Antibody changes against an Enterococcus DUF1659 domain-containing protein

The target is a DUF1659 domain-containing protein from Enterococcus, or possibly one domain of it: MKTHSQTTLTVQFTKEGEDQAIKQHFANVVAEPTEAQILALGDVVASLAPETVTLDTVIETVAYEYNK

The starting antibody Fv, with heavy (HC) and light (LC) chains each numbered sequentially: VH: QVQLVQSGAEVKKPGSSVKVSCKASGGTSSILIIGWVRQAPGQGLEWVGSVIPSVEIANYARKFQGRVTITADKSSNIAYMELTSLRFEDTAVYYCARGNHRSGEDNPGKRITDMDVWGQGTTVTVSS VL: QSALTQPPSASGSPGQSVTISCTGTYNDVGYLYSVSWYQQHAGKVPKLMIFEVSKRPSGVPDRFSGSKSGNTASLTVSGLQAEDEADYYCSSLDNNDNVWVFGGGTKLTVL

Modelled complex:
């Protein structure tokens, strides 16, 4: 049986002069956020970023458990 | 200037559900996140979960995942916390609070670091 | 996600200083500057006293100060007054899950 376990949203930024991405995780998010909600989350989080930090992407990670 | 006003006290039986409201007024455009914190009698503060009203995305403490649903209606500036399958140990005062999102060199990225405006609390009593 | 560790009680005489500790991990207290402190008088709602480890909101007197070293944050209340008698809670963001954690609370008694 396939069951939803967890959804994590990761807002990823790049910083001037840095190779490593800056990440902000939102764990235990409600199941099945819409694409519009995810993109809007990116915009909200980006609106408060320091000028040296630029929104790169928002990553949705979904985990399912498969049990017999 | 921001104020959070919560719905009134509730008395519930074990196994039932409760839905607490939190209405924001006064400069509501400054509210990025609404957090929910509970306090059982004689106990400390415990985070339940939060919602970002503008995008209606919520996240929860692991302890409450599966029993709690936190939502927001941004057209009315009301956030809700619903807790299901109530137990005696869910007896507590439930607070909503504005979560601040602070960013800068000390906290790069979008960090929620504190809650500066609190609702008056809603007492939920679970008894048979 | 474990609660942050605070002493259950602390005490001091009027005019003295008291320090309350808050111990977490590298991923919360030790990570960036997300520690905040709340004062709660009996029967009242919590009040933010310190944010970002050491910053005071407007209206909080400068005799309340905060700091951290490694994974331990500290609230220092100097020049103790009777009105400082309250419960004090620390909190921090857990950076892995973007969840808040609170300490167990410290009852401060002014002798």
């Amino acid at each position: 049986m396939k069951t939803h376990s967890q959804t994590t949203l990761t807002v990823q930024f790049t910083k001037e002069g840095e190779d490593q991405a800056i990440k902000q995780h939102f764990a235990n998010v409600v199941a099945e956020p819409t694409e519009a909600q995810i993109l809007a989350l990116g915009d909200v989080v980006a609106s408060l970023a320091p000028e040296t930090v630029t929104l790169d992407t928002v990553i949705e990670t979904v985990a399912y458990e498969y049990n017999k | 200037q921001v104020q959070l006003v919560q719905s009134g006290a509730e008395v519930k039986k074990p196994g039932s559900s409760v839905k607490v409201s939190c209405k924001a007024s006064g400069g509501t455009s400054s509210i990025l996140i609404i957090g929910w914190v509970r306090q059982a009698p004689g106990q400390g503060l415990e985070w339940v979960g939060s919602v970002i009203p503008s995008v209606e995305i919520a996240n929860y403490a692991r302890k409450f995942q599966g029993r709690v649903t936190i939502t927001a209606d941004k057209s009315s500036n009301i956030a809700y916390m619903e807790l299901t399958s109530l137990r005696f140990e869910d007896t507590a005062v439930y607070y909503c609070a504005r979560g601040n999102h602070r960013s800068g060199e000390d906290n790069p990225g979008k960090r929620i670091t504190d809650m500066d405006v609190w609702g008056q609390g809603t007492t939920v009593t679970v008894s048979s | 996600q474990s609660a942050l560790t605070q002493p259950p009680s602390a005490s001091g005489s009027p005019g003295q200083s008291v320090t309350i500790s808050c111990t977490g991990t590298y991923n919360d207290v030790g990570y960036l500057y997300s520690v905040s402190w709340y004062q709660q008088h009996a029967g009242k709602v919590p009040k933010l006293m310190i944010f970002e480890v050491s910053k005071r909101p407007s209206g909080v007197p400068d005799r309340f100060s905060g700091s951290k070293s490694g994974n331990t944050a500290s609230l220092t209340v100097s020049g103790l007054q009777a009105e400082d008698e309250a419960d004090y809670y620390c909190s921090s963001l857990d950076n892995n899950d973007n969840v808040w954690v609170f300490g167990g609370g410290t009852k401060l008694t002014v002798l």

All structures and binding effects here come from computation rather than measurement.

Q: Trial 1 makes HC Gly109Ser, in CDR-H3. How does it compare with the starting design, the initial baseline?

A: The change is predicted to be tolerated, with no gain, and is not kept. The serine rests against target Gln24. The starting design cannot be placed reliably on the target, so there are no glycine contacts to compare.

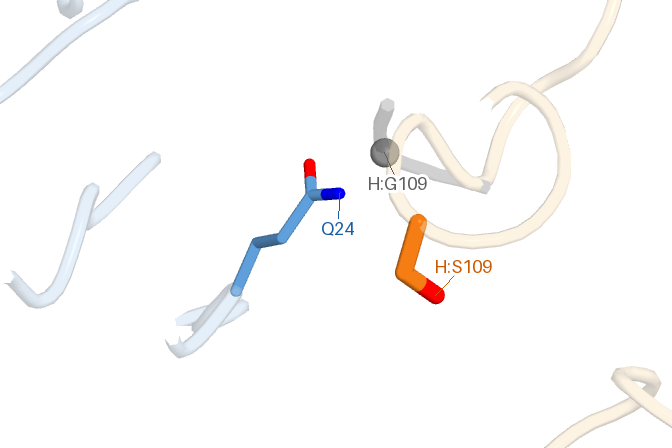
HC Gly109Ser beside target Gln24, with the old side chain in gray, the new one in orange and the target residue in blue. Throughout, dashed lines are the polar contacts of just the one model drawn; the description keeps to bonds found in a majority of the models.

Q: Trial 2 makes HC Ile57Asn, in CDR-H2. What does an amide do in place of a hydrophobic side chain?

A: It underperforms in silico, and isoleucine stays. Neither design has a dependable pose, so contacts cannot explain the result. The loss of nonpolar surface is one possible cause.

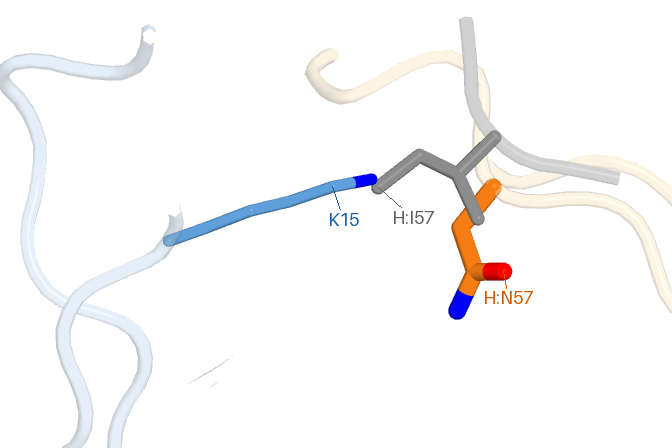
HC Ile57Asn near target Lys15, with the old binder overlaid on the new pose.

Q: Trial 3 enlarges the next CDR-H2 residue with HC Ala58Leu. How does it fare?

A: The change is predicted to be damaging and is dropped. Leucine needs more room than alanine, but with both poses uncertain, no particular clash can be blamed.

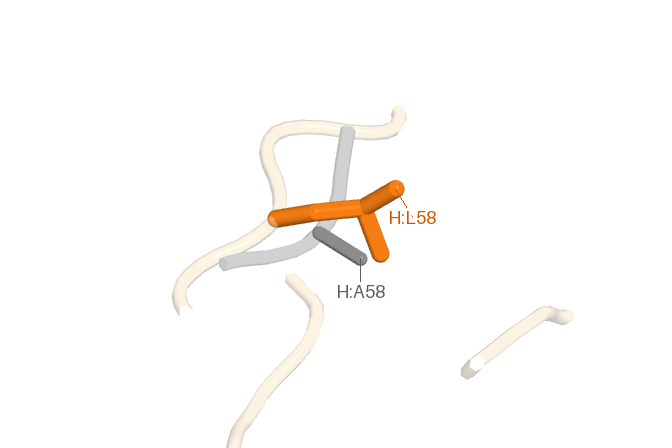
HC Ala58Leu, with the old binder overlaid on the new pose and no target residue near enough to draw.

Q: Trial 4 combines HC Ile31Asp in CDR-H1 with HC Gly104Ser in CDR-H3. What follows?

A: The pair underperforms in silico, and neither change is kept. One puts a charge in place of a hydrophobic group, and the other restricts a flexible backbone. Either could be responsible, and there is no trustworthy pose to consult.

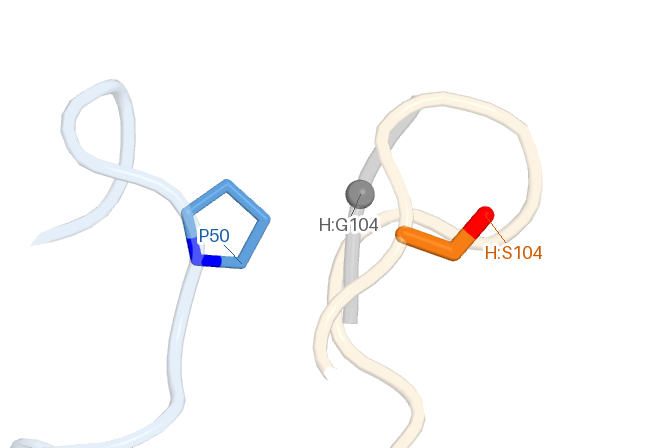
HC Gly104Ser near target Pro50.

Q: Trial 5 introduces a negative charge into CDR-L3 with LC Asn95Asp. What is the effect?

A: It is predicted to be advantageous and becomes the baseline. The complex now has a credible pose, yet the aspartate makes no consistent contact with the target. Contacts do not explain the gain, which may arise indirectly through the shape of the loop.

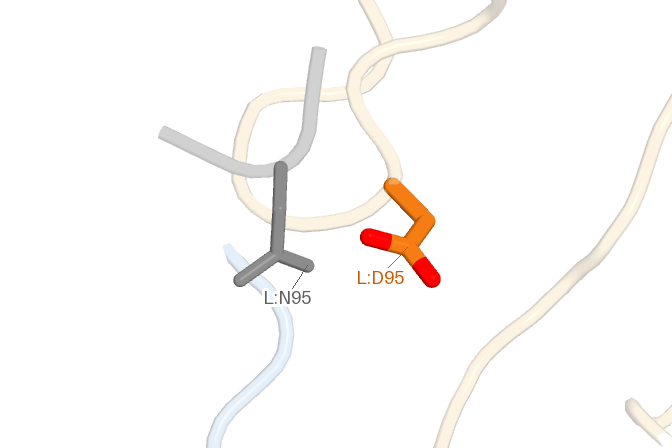
LC Asn95Asp, with no target residue near enough to draw.

Q: Trial 6 makes HC His101Asn, in CDR-H3. Does the ring matter?

A: Its removal is predicted to be tolerated, and the baseline stands. Asparagine lies against target Leu48 as histidine does, which suggests that this contact needs no ring. Elsewhere, HC Ile57 picks up contact with target Val29.

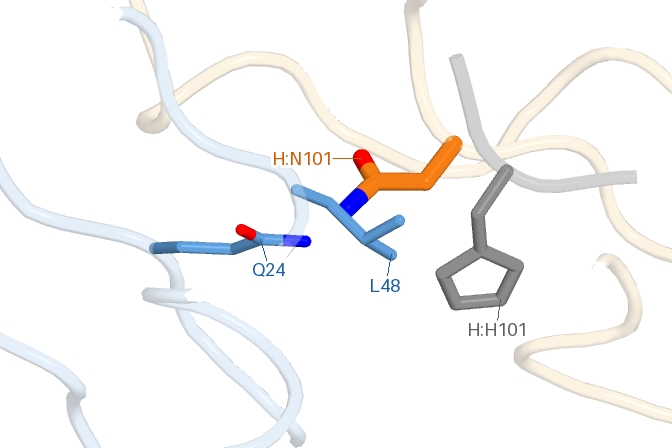
HC His101Asn with target Gln24 and Leu48.

Q: Trial 7 makes LC Asn98Asp, in CDR-L3. How does an acid do here?

A: It draws level with the baseline in silico and is not adopted. Asparagine sits against target Phe26, whereas aspartate sits against target His25 and hydrogen-bonds to its backbone. HC Ile57 gains contact with target Val29, while the HC Gly109 backbone loses its hydrogen bond to target Gln24. The gains and losses may cancel.

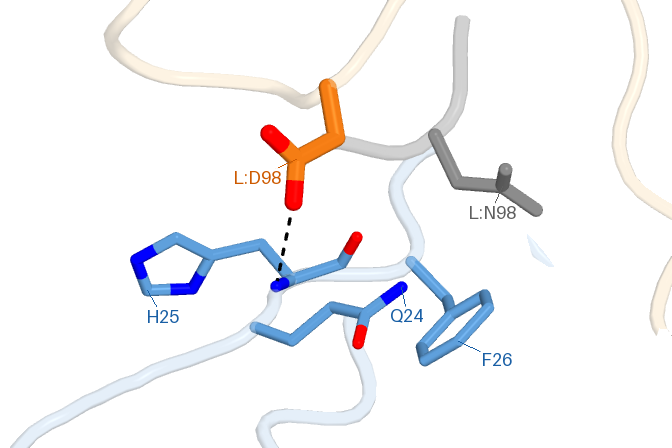
LC Asn98Asp with target Gln24, His25 and Phe26.

Q: Trial 8 pairs HC Arg111Leu in CDR-H3 with LC Asp97Asn in CDR-L3. What comes of removing both charges?

A: The pair outperforms the baseline in silico, and both changes are carried forward. HC Arg111 touches and hydrogen-bonds to target Gln24. The leucine bonds to that residue through its backbone and leans on target Phe26, an aromatic ring well suited to a hydrophobic partner. HC Lys110 gains a hydrogen bond to the backbone of target Lys23, while HC Gly109 loses its backbone bond to target Gln24.

At LC position 97, both residues touch target Ala27 and share a backbone hydrogen bond with it. The leucine thus makes the more visible difference, but neither change is tested alone, so the credit cannot be assigned.

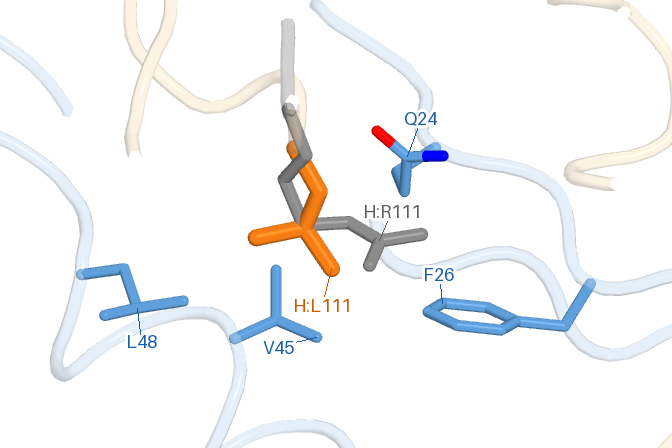
HC Arg111Leu with target Gln24, Phe26, Val45 and Leu48.

Q: Trial 9 places an aromatic ring in CDR-H2 with HC Ser54Phe. What happens?

A: The change is predicted to be damaging, so serine remains. Serine only grazes target Val44, on a helix, while phenylalanine presses against it. That pairing looks chemically sensible, but the ring may be too bulky for the loop to sit well.

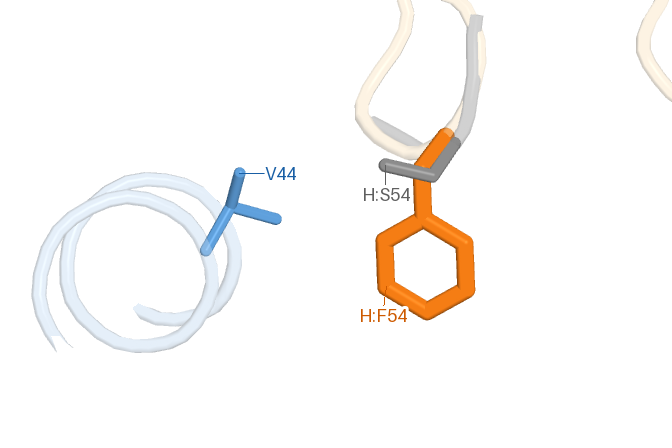
HC Ser54Phe beside target Val44.

Q: Trial 10 makes HC Val55Ser, also in CDR-H2. How does a smaller, polar residue compare?

A: It outperforms valine in silico and joins the baseline. Valine contacts target Ala40 and makes a backbone hydrogen bond to target Gln37. Serine gives up that bond but nestles against both Ala40 and Leu41 of the target helix. HC Glu56 now touches target Gln37 and bonds to it through its side chain instead of its backbone, and HC Ile52 reaches target Val44. The smaller residue plausibly lets the loop fit the helix more closely.

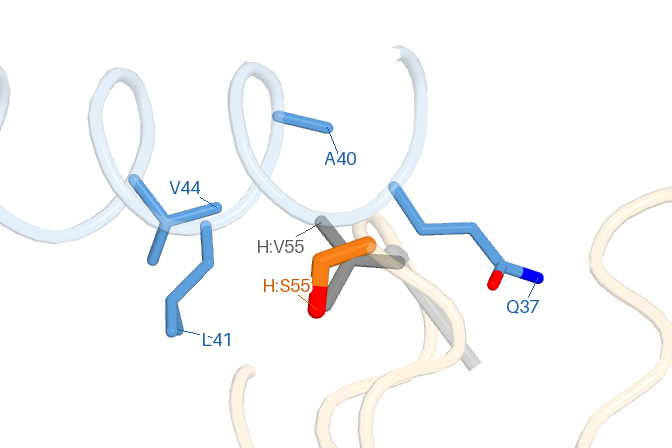
HC Val55Ser with target Gln37, Ala40, Leu41 and Val44.

Q: Trial 11 makes HC Pro53Leu, in CDR-H2. What does replacing the proline do?

A: It is predicted to be advantageous, and leucine is kept. Neither residue has a lasting contact with the target, so the effect is probably indirect. HC Ile31 now meets target Val44 and Leu48, and HC Ser103 also meets that leucine, while HC Leu32 leaves it. Releasing proline's backbone constraint may let the neighboring loops resettle on this hydrophobic patch.

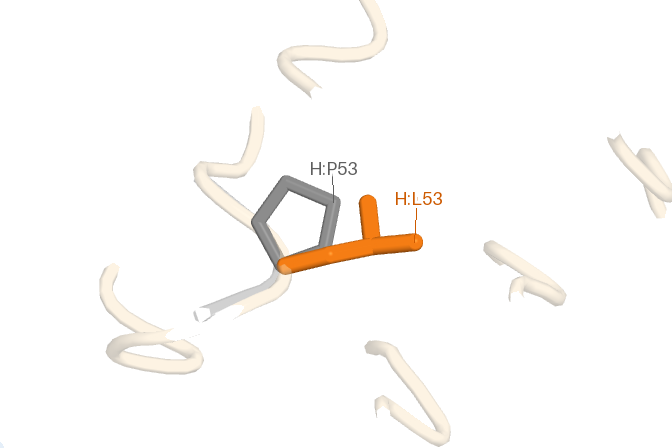
HC Pro53Leu, with no target residue near enough to draw.

Q: Trial 12 trims a CDR-L3 side chain with LC Asn97Ala. How does the design respond?

A: The change is predicted to be tolerated but is not retained. Alanine loses the packing against target Ala27 yet keeps the hydrogen bond between their backbones, which may be what matters here. HC Glu105 also stops packing against target Lys15, and HC Pro108 against target Phe13, at no evident cost.

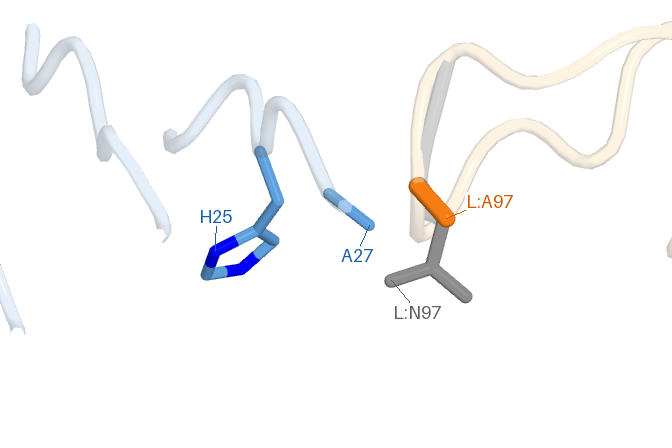
LC Asn97Ala with target His25 and Ala27.

Q: Trial 13 makes HC Ser55Gly. What happens when this CDR-H2 residue shrinks further?

A: It underperforms by a wide margin in silico, and serine stays. Where serine fits against target Ala40 and Leu41, glycine merely brushes target Gln37 and Ala40. HC Glu56 reverts to a backbone bond with target Gln37, HC Ile57 loses target Pro33, and HC Gln65 loses its hydrogen bond to target Gln6. Taken with valine, this suggests that the position needs a small side chain, with glycine filling too little space or leaving the loop too mobile.

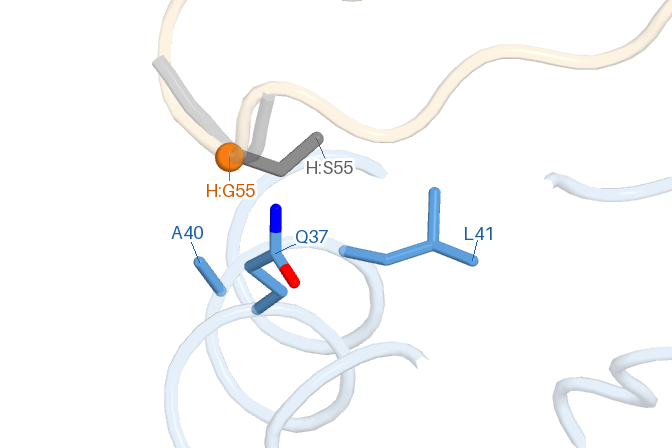
HC Ser55Gly with target Gln37, Ala40 and Leu41.

Q: Trial 14 removes a CDR-H2 hydroxyl with HC Ser54Ala. What is the result?

A: The two designs perform about equally in silico, leaving the baseline as it is. Both residues only skim target Ala40 and Val44, and the loss of a hydrogen bond from HC Glu105 to target Thr52 has no apparent effect. Given the phenylalanine result, small size seems to count for more here than the hydroxyl.

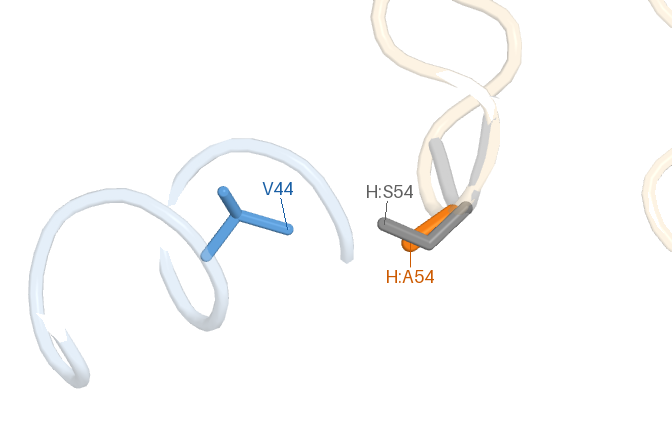
HC Ser54Ala beside target Val44.

Q: Trial 15 makes HC Gly104Lys, in CDR-H3. How does a long, charged side chain fare?

A: It is predicted to be tolerated, though glycine is retained. Glycine lightly touches target Pro50, whereas lysine finds no stable partner, and HC Glu105 loses its packing against target Lys15. This tolerance hints that HC Ile31Asp is the costly change in trial 4, although both the baseline and the substitution differ.

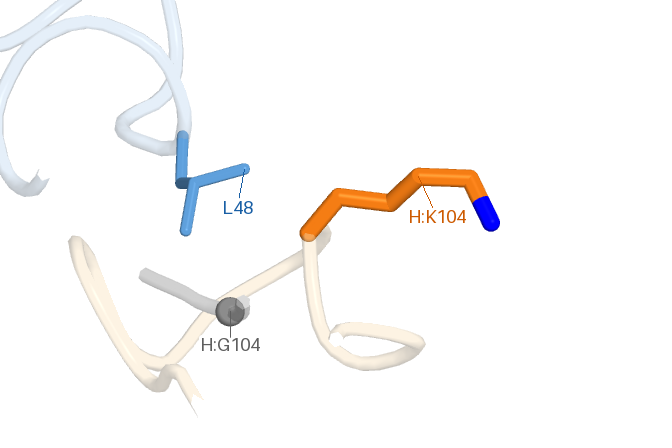
HC Gly104Lys near target Leu48, with the old binder overlaid on the new pose.

Q: Trial 16 makes HC Asn59Pro, in CDR-H2. What does proline do here?

A: It is predicted to be severely damaging and is discarded. Asparagine hydrogen-bonds to the backbone of target Ala27 and lies against target Val29. Proline cannot donate a hydrogen bond and makes only glancing contact with target Phe26, Asn28 and Val29.

HC Tyr60 loses a backbone hydrogen bond to target Asn28, HC Gln65 its bond to target Gln6, and HC Ile31 its contact with target Val44. New packing, by HC Ile57 against target Val29 and HC Tyr60 against target Asn28 and Val29, does not compensate. This stretch appears to depend on precise hydrogen bonding.

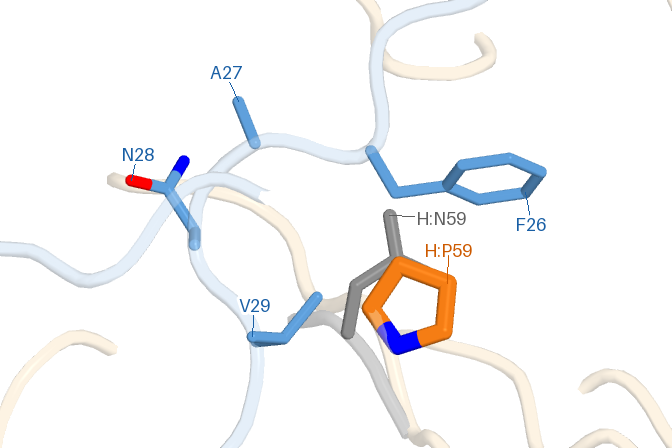
HC Asn59Pro with target Phe26, Ala27, Asn28 and Val29.

Q: Trial 17 lengthens a CDR-L3 amide with LC Asn97Gln. Does the extra reach matter?

A: The change is predicted to be neutral, and asparagine stays. Glutamine keeps both the packing and the backbone hydrogen bond with target Ala27. Every residue tried here makes that bond, consistent with a role played mainly by the backbone.

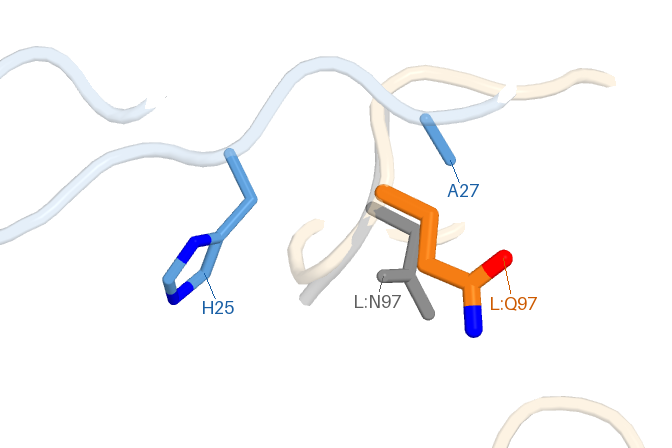
LC Asn97Gln with target His25 and Ala27.

The best design is the one from trial 11, carrying HC Pro53Leu, HC Val55Ser, HC Arg111Leu, LC Asn95Asp and LC Asp97Asn. It far outperforms the start in silico, although its interface is predicted with only moderate confidence.

Its sequence is: VH: QVQLVQSGAEVKKPGSSVKVSCKASGGTSSILIIGWVRQAPGQGLEWVGSVILSSEIANYARKFQGRVTITADKSSNIAYMELTSLRFEDTAVYYCARGNHRSGEDNPGKLITDMDVWGQGTTVTVSS VL: QSALTQPPSASGSPGQSVTISCTGTYNDVGYLYSVSWYQQHAGKVPKLMIFEVSKRPSGVPDRFSGSKSGNTASLTVSGLQAEDEADYYCSSLDDNNNVWVFGGGTKLTVL

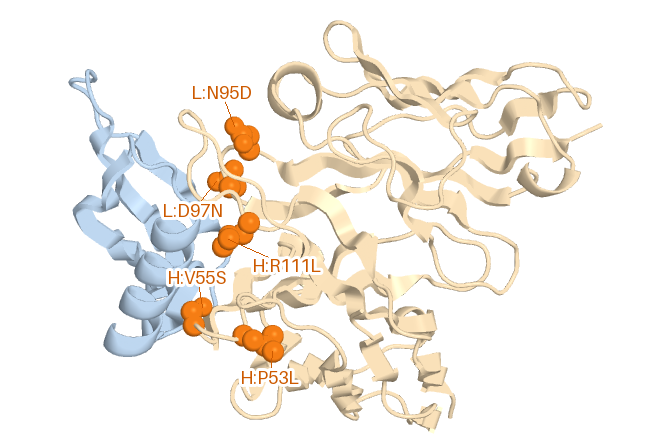
The whole final complex, with the target in pale blue, the binder in pale orange and the side chains that differ from the start as orange spheres.

Against the target's helical face, the predictions favor mostly hydrophobic side chains: HC Ile31 and Ile52 on target Val44, HC Ile31 and His101 on target Leu48, and HC Ile57 among target Leu9, Pro33, Gln37 and Leu41. Beside them they favor a small residue at HC position 54 and serine at HC position 55, with HC Glu56 hydrogen-bonding to target Gln37.

Along target residues 25 to 30, the modelled interface relies on backbone pairing: LC Asn98 with target His25, LC Asn97 with target Ala27, HC Tyr60 with target Asn28, and HC Ala58 with target Val30. HC Asn59 adds a side-chain hydrogen bond. CDR-H3 supplies nonpolar HC Leu111 for target Phe26 and HC Pro108 for target Phe13, Ile22 and Val53, while acidic HC Glu105 and Asp106 form salt bridges with target Lys15. Many of these positions are not varied, so their preferences are inferred from the model alone.

The predictions also favor HC Leu53 and LC Asp95, neither of which steadily touches the target. They weigh most heavily against glycine at HC position 55 and proline at HC position 59. They also disfavor phenylalanine at HC position 54 and, in the starting design, asparagine at HC position 57 and leucine at HC position 58.